The binder covered a broad, largely β-strand surface of the Clp1 N-terminal beta-sandwich domain-containing protein from Lichtheimiaceae, where hydrophobic side chains lay among charged residues and open strand edges.

Target sequence: MQTEASPSLGITSLDITRTVDLEPDHEFRFEVEFNKKVQIKLLKGTAEIFGTEIAVGVSYTFTGRKVAVYTWHGCALEISFFFQSFFLIT

The starting design was an 82-residue minibinder: PEEVIAALALAAGDEDDERLRKRARKMYREDRSIVDRNKDKISKSMRKMIYQKIEDWYNEIMEFLDDGGQSPFKISIYKKDQ

Backbone model:
């Protein structure tokens, strides 16, 4: 349903989702540029971000910062990487 | 001390990589086609910039798929000190 009948704002977006199992006492680190997004979801086990325990099944979105996800007891994470290209057609 | 073993385990999407590449190529072609169809409404310099943005987006996705997710997110996994 992409129409070319009138000028419009075009946004190209593709997301890539991966899973990772973290063994106990491991930390998953990443950096997100301001024009990108990464989403973290705890699938099972326990994990914390910046010293705060995160909830199973809840999505946490990050942009423009460094992030570290730590697990004392092991966990499984779902990680979504968003690739967006912004352009305007008028 | 860092271990990269779990970064290789991110390859759980290997069975999807071919589909992701095909989807990215299709989106790349569609986006360029939109620009082509609207070339009379866009200045030459603006059109050139938009093509470059579409190209950069596509190349970044291919690099991500090629290196297992290291670029551009600088992914690392390490064991904390005991």
């Amino acid at each position: 349903m992409q129409t070319e009948a009138s000028p419009s704002l075009g946004i190209t977006s593709l997301d890539i989702t991966r899973t990772v199992d973290l063994e106990p006492d491991h930390e998953f680190r990443f950096e997100v540029e301001f024009n990108k997004k990464v989403q973290i979801k705890l699938l099972k086990g326990t994990a914390e971000i910046f010293g705060t325990e995160i909830a199973v099944g809840v999505s946490y979105t990050f942009t423009g910062r460094k992030v570290a996800v730590y697990t004392w007891h092991g966990c499984a994470l779902e990680i979504s990487f968003f690739f967006q290209s912004f352009f305007l057609i008028t | 001390p860092e271990e990269v073993i779990a970064a290789l385990a991110l390859a759980a999407g290997d069975e999807d990589d071919e589909r992701l590449r095909k989807r990215a190529r299709k989106m790349y072609r569609e986006d360029r086609s939109i620009v082509d169809r609207n070339k009379d409404k866009i200045s030459k310099s603006m059109r050139k910039m938009i093509y470059q943005k579409i190209e950069d987006w596509y190349n970044e996705i291919m690099e991500f798929l090629d290196d297992g997710g290291q670029s551009p997110f600088k992914i690392s996994i390490y064991k904390k000190d005991q």

Its two helices rested against the target's Leu14, Ile16, Phe81, Phe83 and Phe87, while a short strand near its C-terminus paired with the target backbone around Glu27 and Arg29. All structures here were computer models, and all effects on binding were predicted from them rather than measured. Each mutant was made from the current lead, the best design up to that point, and compared with it.

## Mutant 1: position 11

Ala11→Lys changed a residue of the binder's N-terminal loop that had no steady contact with the target. As a result, predicted affinity increased, and this mutant became the lead. Lys11 formed a salt bridge with target Asp21 and a backbone hydrogen bond with Thr19, while binder Leu10 settled against target Arg18 and Phe28. The charge pair probably helped fasten a loose loop along the target's strand.

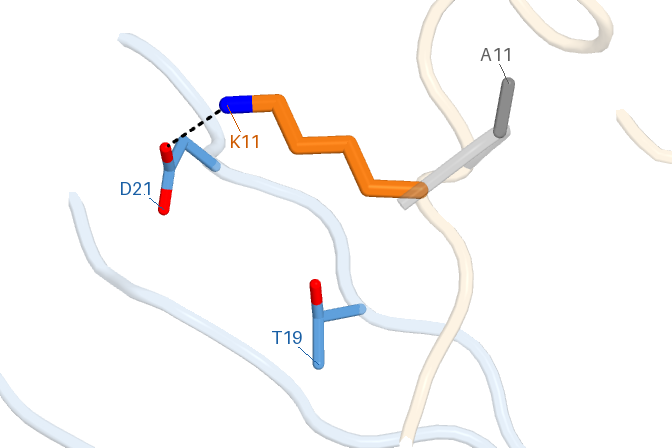
Ala11→Lys beside target Thr19 and Asp21, with the old side chain gray, the new one orange and target residues blue. Throughout, dashed lines are the polar contacts of just the one model drawn; the description keeps to bonds found in a majority of the models.

## Mutant 2: position 51

Tyr51→Leu replaced a second-helix residue that did not steadily touch the target. In predicted binding, mutant versus lead was a tie, and Tyr51 stayed. Leucine found no partner either, which probably explained the indifference, although binder Ile50 lost contact with target Phe87.

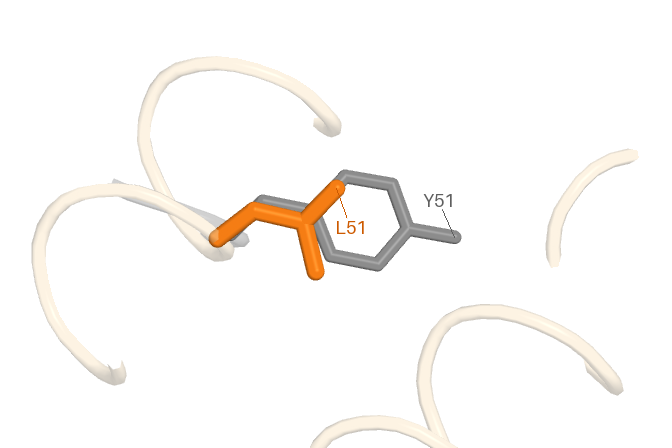
Tyr51→Leu, with no target residue near enough to be drawn.

## Mutant 3: position 38

Asn38→Ser shortened a first-helix side chain that lay against target Thr90. Once serine was in the sequence, computed affinity was essentially unchanged, and the lead stood. The contact with Thr90, the target's last residue, disappeared, suggesting that it had contributed little.

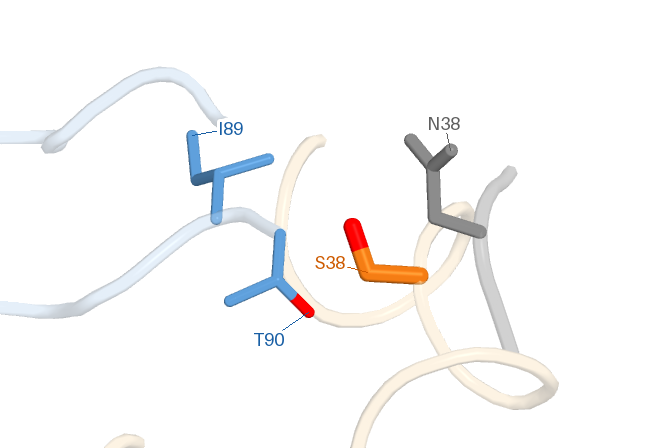
Asn38→Ser near target Ile89 and Thr90.

## Mutant 4: positions 9, 12 and 24

Ala9→Leu + Ala12→Ile + Ala24→Lys enlarged three binder alanines. In the loop, Ala9 had grazed target Thr19 and Val20, and Ala12 had grazed Thr17 and Arg18; in the first helix, Ala24 had just reached target Leu14. The combination seemed to diminish predicted affinity greatly and was discarded.

Lys24 packed against target Leu14 and Ile16, but neither new loop residue held a contact. Binder Lys11 lost its salt bridge and backbone bond, and Leu10 left target Phe28. Added bulk may have dislodged the loop, though no single change could be blamed.

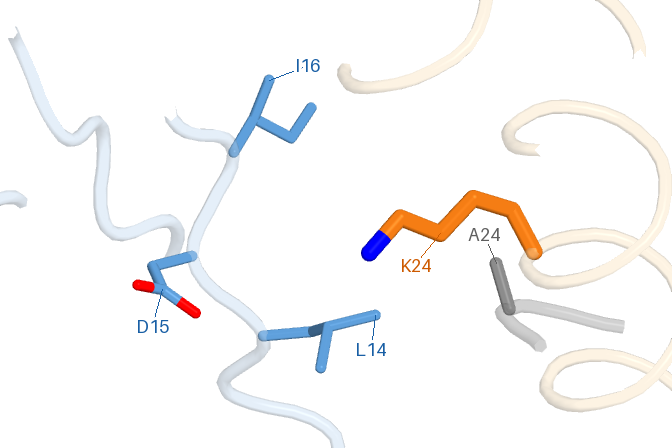
Ala24→Lys beside target Leu14, Asp15 and Ile16.

## Mutant 5: position 60

Glu60→Asp shortened a second-helix residue that formed a salt bridge with target Lys36 and leaned on Phe83. The computed verdict was that the change was inconsequential, so Glu60 remained. Aspartate kept both interactions, presumably because the flexible lysine could meet either carboxylate.

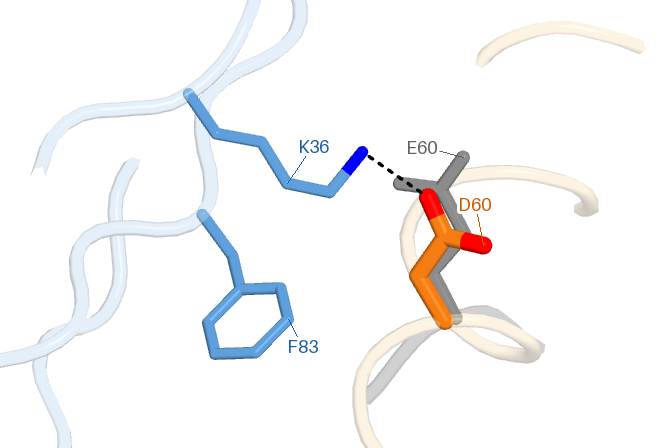
Glu60→Asp with target Lys36 and Phe83.

## Mutant 6: positions 57, 72 and 74

Trp57→Phe + Pro72→Leu + Lys74→Gly altered the second helix and the following loop. Trp57 had covered target Leu14 and Phe83 through Ser85, hydrogen-bonding to the Phe83 backbone. Pro72 had touched target Lys36, and Lys74 had formed a salt bridge with target Glu31. Seemingly, the mutant's predicted affinity was the same as the lead's, and it was not adopted.

Phe57 still covered target Phe83 through Ser85 and reached Thr12 and Ser13, whereas Leu72 and Gly74 only brushed the surface. The tryptophan's hydrogen bond and the lysine's salt bridge thus appeared dispensable, at least in this combination.

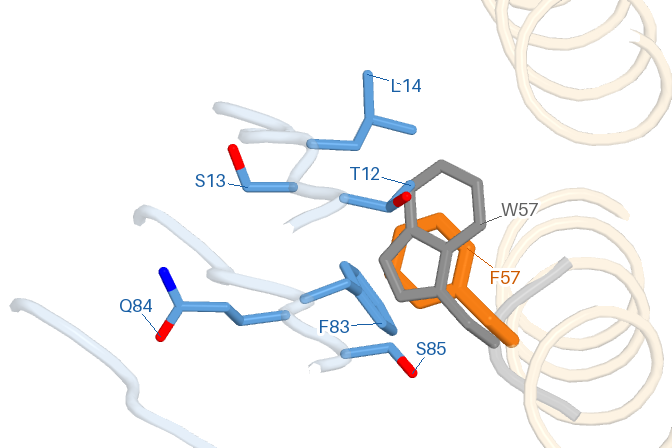
Trp57→Phe among target Thr12, Ser13, Leu14, Phe83, Gln84 and Ser85.

## Mutant 7: positions 12, 17 and 60

Ala12→Gly + Asp17→Asn + Glu60→Asp changed the binder alanine that skimmed target Thr17 and Arg18, along with the acidic partners of target Arg18 and Lys36. Predicted affinity held, and the lead was retained. Gly12 remained a light contact, Asn17 exchanged the salt bridge for a hydrogen bond to Arg18, and Asp60 again paired with Lys36. A neutral polar partner apparently sufficed for the arginine here.

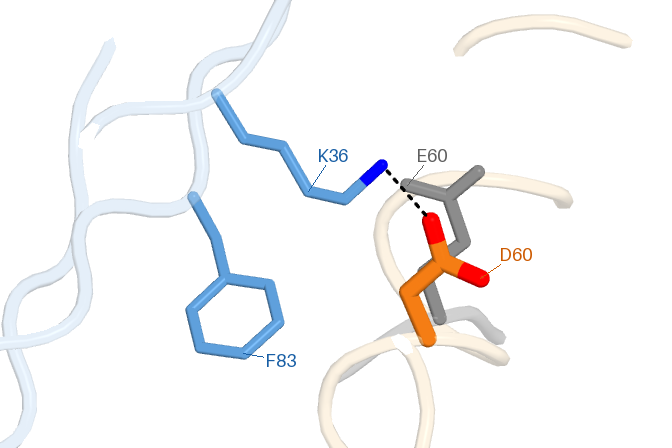
Glu60→Asp, one change in this mutant, with target Lys36 and Phe83.

## Mutant 8: position 64

Phe64→Ile changed a second-helix residue seated among target Ile16, Phe81 and Phe83. In the predicted comparison, the advantage went to the current lead by a wide margin. Ile64 touched the same residues, but binder Gly13 and Trp57 lost their hydrogen bonds to the target backbone, and Leu10 left target Phe28. A smaller, β-branched side chain probably filled this aromatic site poorly and shifted the surrounding interface.

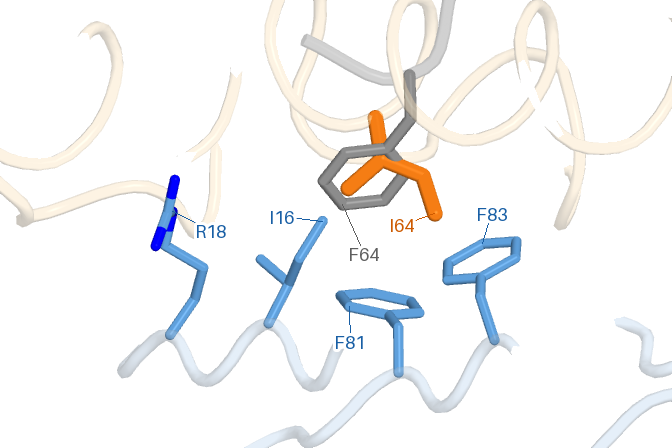
Phe64→Ile among target Ile16, Arg18, Phe81 and Phe83.

## Mutant 9: positions 54, 73 and 74

Ile54→Thr + Phe73→Ile + Lys74→Arg changed a helix residue resting on target Phe87 and two loop residues. Phe73 had packed against target Lys36, Val38, Phe81 and Phe83 and formed a backbone bond with Glu31, the salt-bridge partner of binder Lys74. With these changes in place, predicted affinity was lower, and they were dropped.

Thr54 merely brushed target Ser85, and Ile73 kept Val38 and Phe81 but lost Lys36 and Phe83. Arg74 bonded to the Glu31 backbone without a salt bridge. Reduced hydrophobic packing was a plausible cause, but the contributions could not be separated.

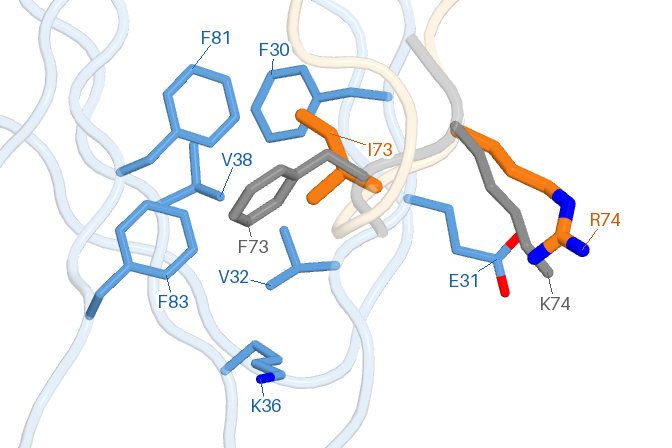
Phe73→Ile + Lys74→Arg near target Glu31, Lys36, Val38, Phe81 and Phe83.

## Mutant 10: positions 10, 13 and 53

Leu10→Glu + Gly13→Asn + Lys53→Arg mainly concerned the binder's N-terminal loop. Leu10 had packed against target Arg18, Val20 and Phe28, and Gly13 had formed a backbone bond with Thr17; Lys53, in the second helix, had barely reached Ser85 and Phe86. The set seemed to diminish modelled affinity and was not kept.

Neither Glu10 nor Asn13 held a contact, Lys11 lost its bond to target Thr19, and Arg53 stayed marginal. A charge facing a hydrophobic patch, or the loss of glycine's backbone freedom, could have loosened the loop.

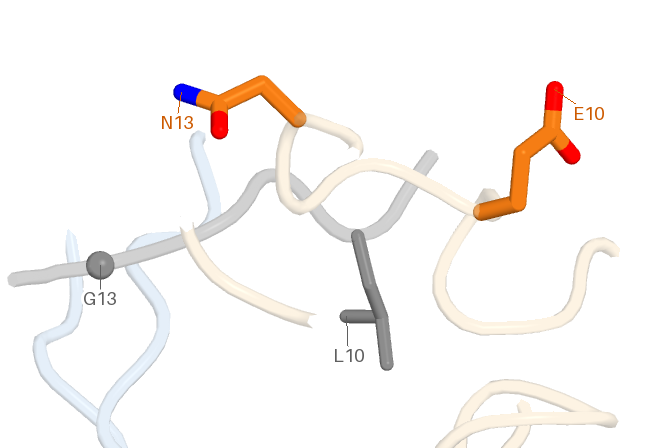
Leu10→Glu + Gly13→Asn, with the old binder laid onto the new pose and no target residue near enough to be drawn.

## Mutant 11: position 73

Phe73→Leu changed only the binder ring lying among target Lys36, Val38, Phe81 and Phe83. The computed verdict was detrimental, and Phe73 stayed. Leu73 touched target Val32, Val38 and Phe81 but lost Lys36, Phe83 and the backbone bond to Glu31. Neighboring binder Pro72 and Lys74 also lost interactions. Like isoleucine, leucine apparently could not span the site as the ring did.

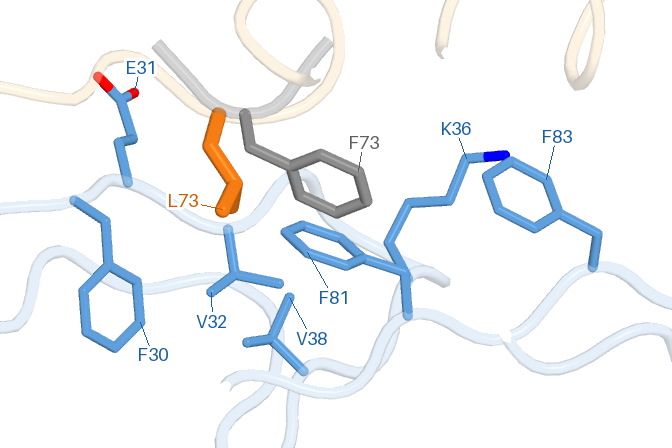
Phe73→Leu among target Glu31, Val32, Lys36, Val38, Phe81 and Phe83.

## Mutant 12: position 57

Trp57→Gln put a polar side chain in place of the binder ring covering target Leu14 and Phe83 through Ser85. Predicted affinity appeared lower than that of the current lead, which was retained. Gln57 hydrogen-bonded to the target's Gln84 backbone but lost the packing. Since phenylalanine had been tolerated in mutant 6, a broad nonpolar face probably mattered more here than a hydrogen bond.

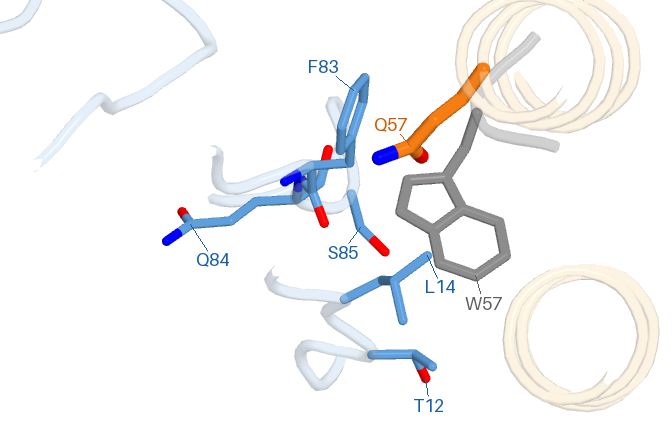
Trp57→Gln near target Thr12, Leu14, Phe83, Gln84 and Ser85.

## Mutant 13: position 27

Met27→Tyr changed a first-helix residue that rested on target Leu14. Predicted affinity held steady as a result, so Met27 remained. Tyr27 kept Leu14 and also reached target Thr12, suggesting that there was room for a ring but little to gain from it.

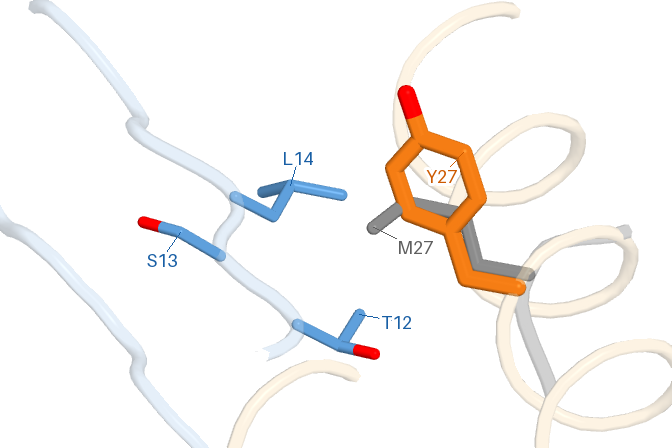
Met27→Tyr beside target Thr12, Ser13 and Leu14.

## Mutant 14: position 20

Leu20→Phe enlarged the first-helix residue packed against target Ile16. In predicted binding, the current lead had the advantage and was kept. Phe20 still touched Ile16, but binder Lys11 and Gly13 lost their backbone bonds to the target, and the salt bridge to Asp21 vanished. The larger ring may have pushed the adjoining loop out of position.

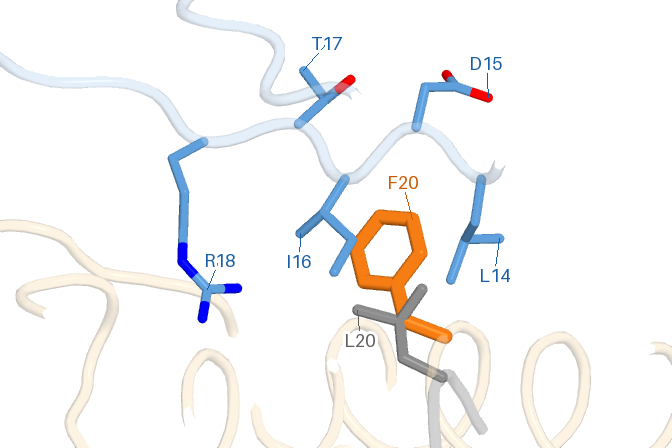
Leu20→Phe beside the target segment from Leu14 to Arg18.

## Mutant 15: positions 12, 41 and 77

Ala12→Tyr + Lys41→Arg + Ile77→Arg changed three separate parts of the binder. Ala12 had skimmed target Thr17 and Arg18, Lys41 had skimmed Thr3 and Pro7, and the strand residue Ile77 had packed against Leu22, His26 and Phe28. Once these changes were in, predicted affinity was far lower, and the mutant was set aside.

Arg77 kept target Leu22 and His26 and bonded to the Asp21 backbone, but lost Phe28. Tyr12 and Arg41 made only glancing contacts, and binder Lys11 and Gly13 came unfastened again. Bulk at position 12 and charge at 77 were both plausible causes.

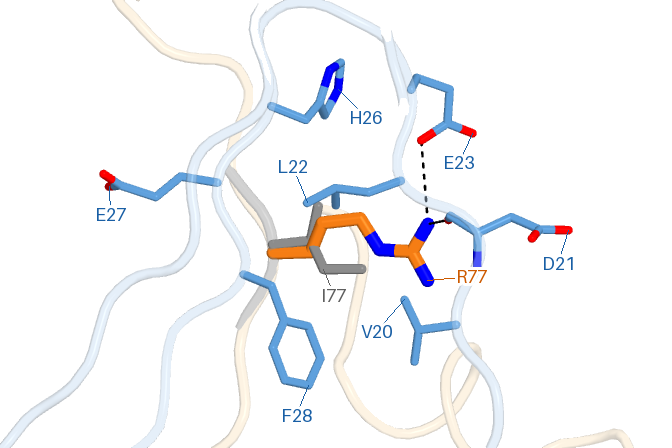
Ile77→Arg near target Val20, Asp21, Leu22, His26 and Phe28.

## Mutant 16: positions 31, 34 and 45

Asp31→Gln + Ile34→Leu + Ser45→Leu altered both binder helices. Asp31 had touched target Phe87, while Ile34 and Ser45 had no steady partners. Together the changes seemed to enhance predicted affinity, and all three passed into the new lead.

Gln31 packed against target Phe87 and Leu88 and hydrogen-bonded to the Leu88 backbone. Leu34 reached target Leu88 and Thr90, whereas Leu45 made no steady contact. Binder Val35 also met Leu88, Trp57 gained Phe87, and Ile50 moved from Phe87 to target Leu9. Closer engagement of the target's hydrophobic C-terminal segment was the likely benefit, though no change was tested alone.

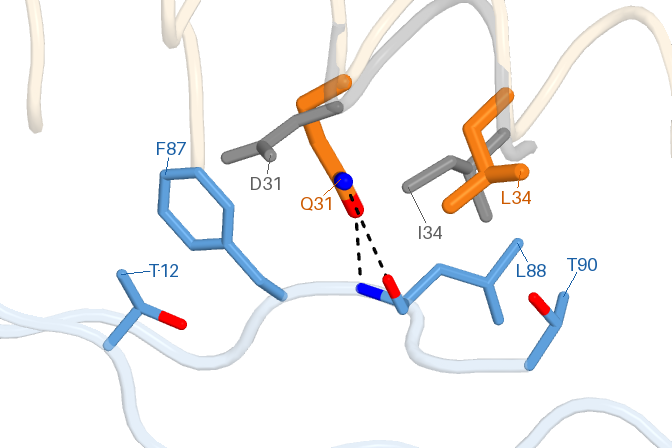
Asp31→Gln + Ile34→Leu near target Thr12, Phe87, Leu88 and Thr90.

## Mutant 17: positions 2, 8 and 77

Glu2→Leu + Leu8→Pro + Ile77→Ala changed two binder loop residues without steady contacts and the isoleucine lying against target Leu22, His26 and Phe28. The computed verdict was detrimental, and the lead stood. Leu2 found no partner and Pro8 reached target Phe28, while Ala77 kept only Phe28. Binder Ile54 and Gln82 also lost contacts. Underfilling at position 77 was plausible, but the other changes could have contributed.

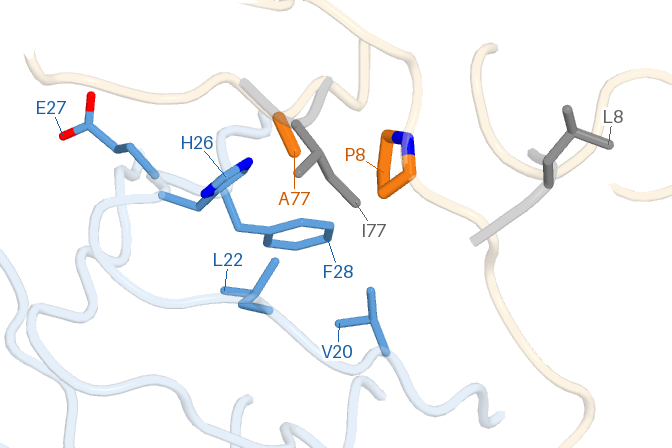
Ile77→Ala + Leu8→Pro near target Val20, Leu22, His26, Glu27 and Phe28.

## The final design and the target's preferences

The best design was mutant 16, carrying Ala11→Lys + Asp31→Gln + Ile34→Leu + Ser45→Leu. It was predicted to bind better than the starting design, with a confidently modelled interface.

Final sequence: PEEVIAALALKAGDEDDERLRKRARKMYREQRSLVDRNKDKISKLMRKMIYQKIEDWYNEIMEFLDDGGQSPFKISIYKKDQ

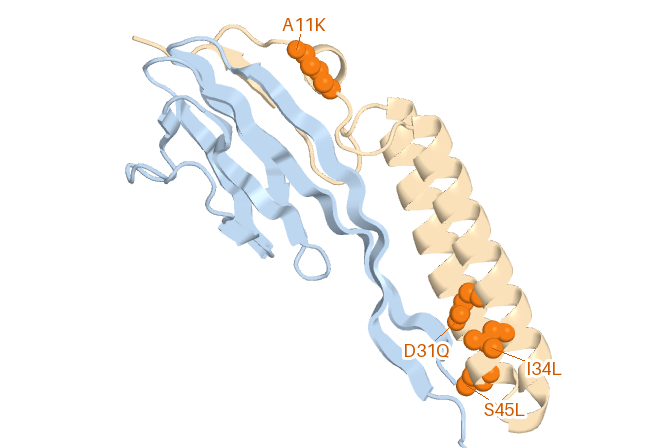
The whole final complex, with the target pale blue, the binder pale orange and side chains differing from the start shown as orange spheres.

The predictions favored an aromatic center: phenylalanine at binder positions 64 and 73 against target Phe81 and Phe83, and tryptophan, or possibly phenylalanine, at 57. Aliphatic replacements at 64 and 73 and glutamine at 57 all reduced predicted affinity. Binder position 20 preferred leucine to a bulkier ring against target Ile16.

Around this center, the predictions favored a fastened N-terminal loop, with binder Lys11 facing target Asp21 and, less certainly, hydrophobic Leu10 and small residues at 12 and 13. Combined changes also supported Ile77 on the binder's paired strand, and Gln31 with Leu34 against target Phe87 and Leu88. Binder positions 27, 38 and 51 tolerated the replacements tried, and either acid served at 60. What the predictions most consistently disfavored was thinning the aromatic packing or pulling the N-terminal loop from the target's strand.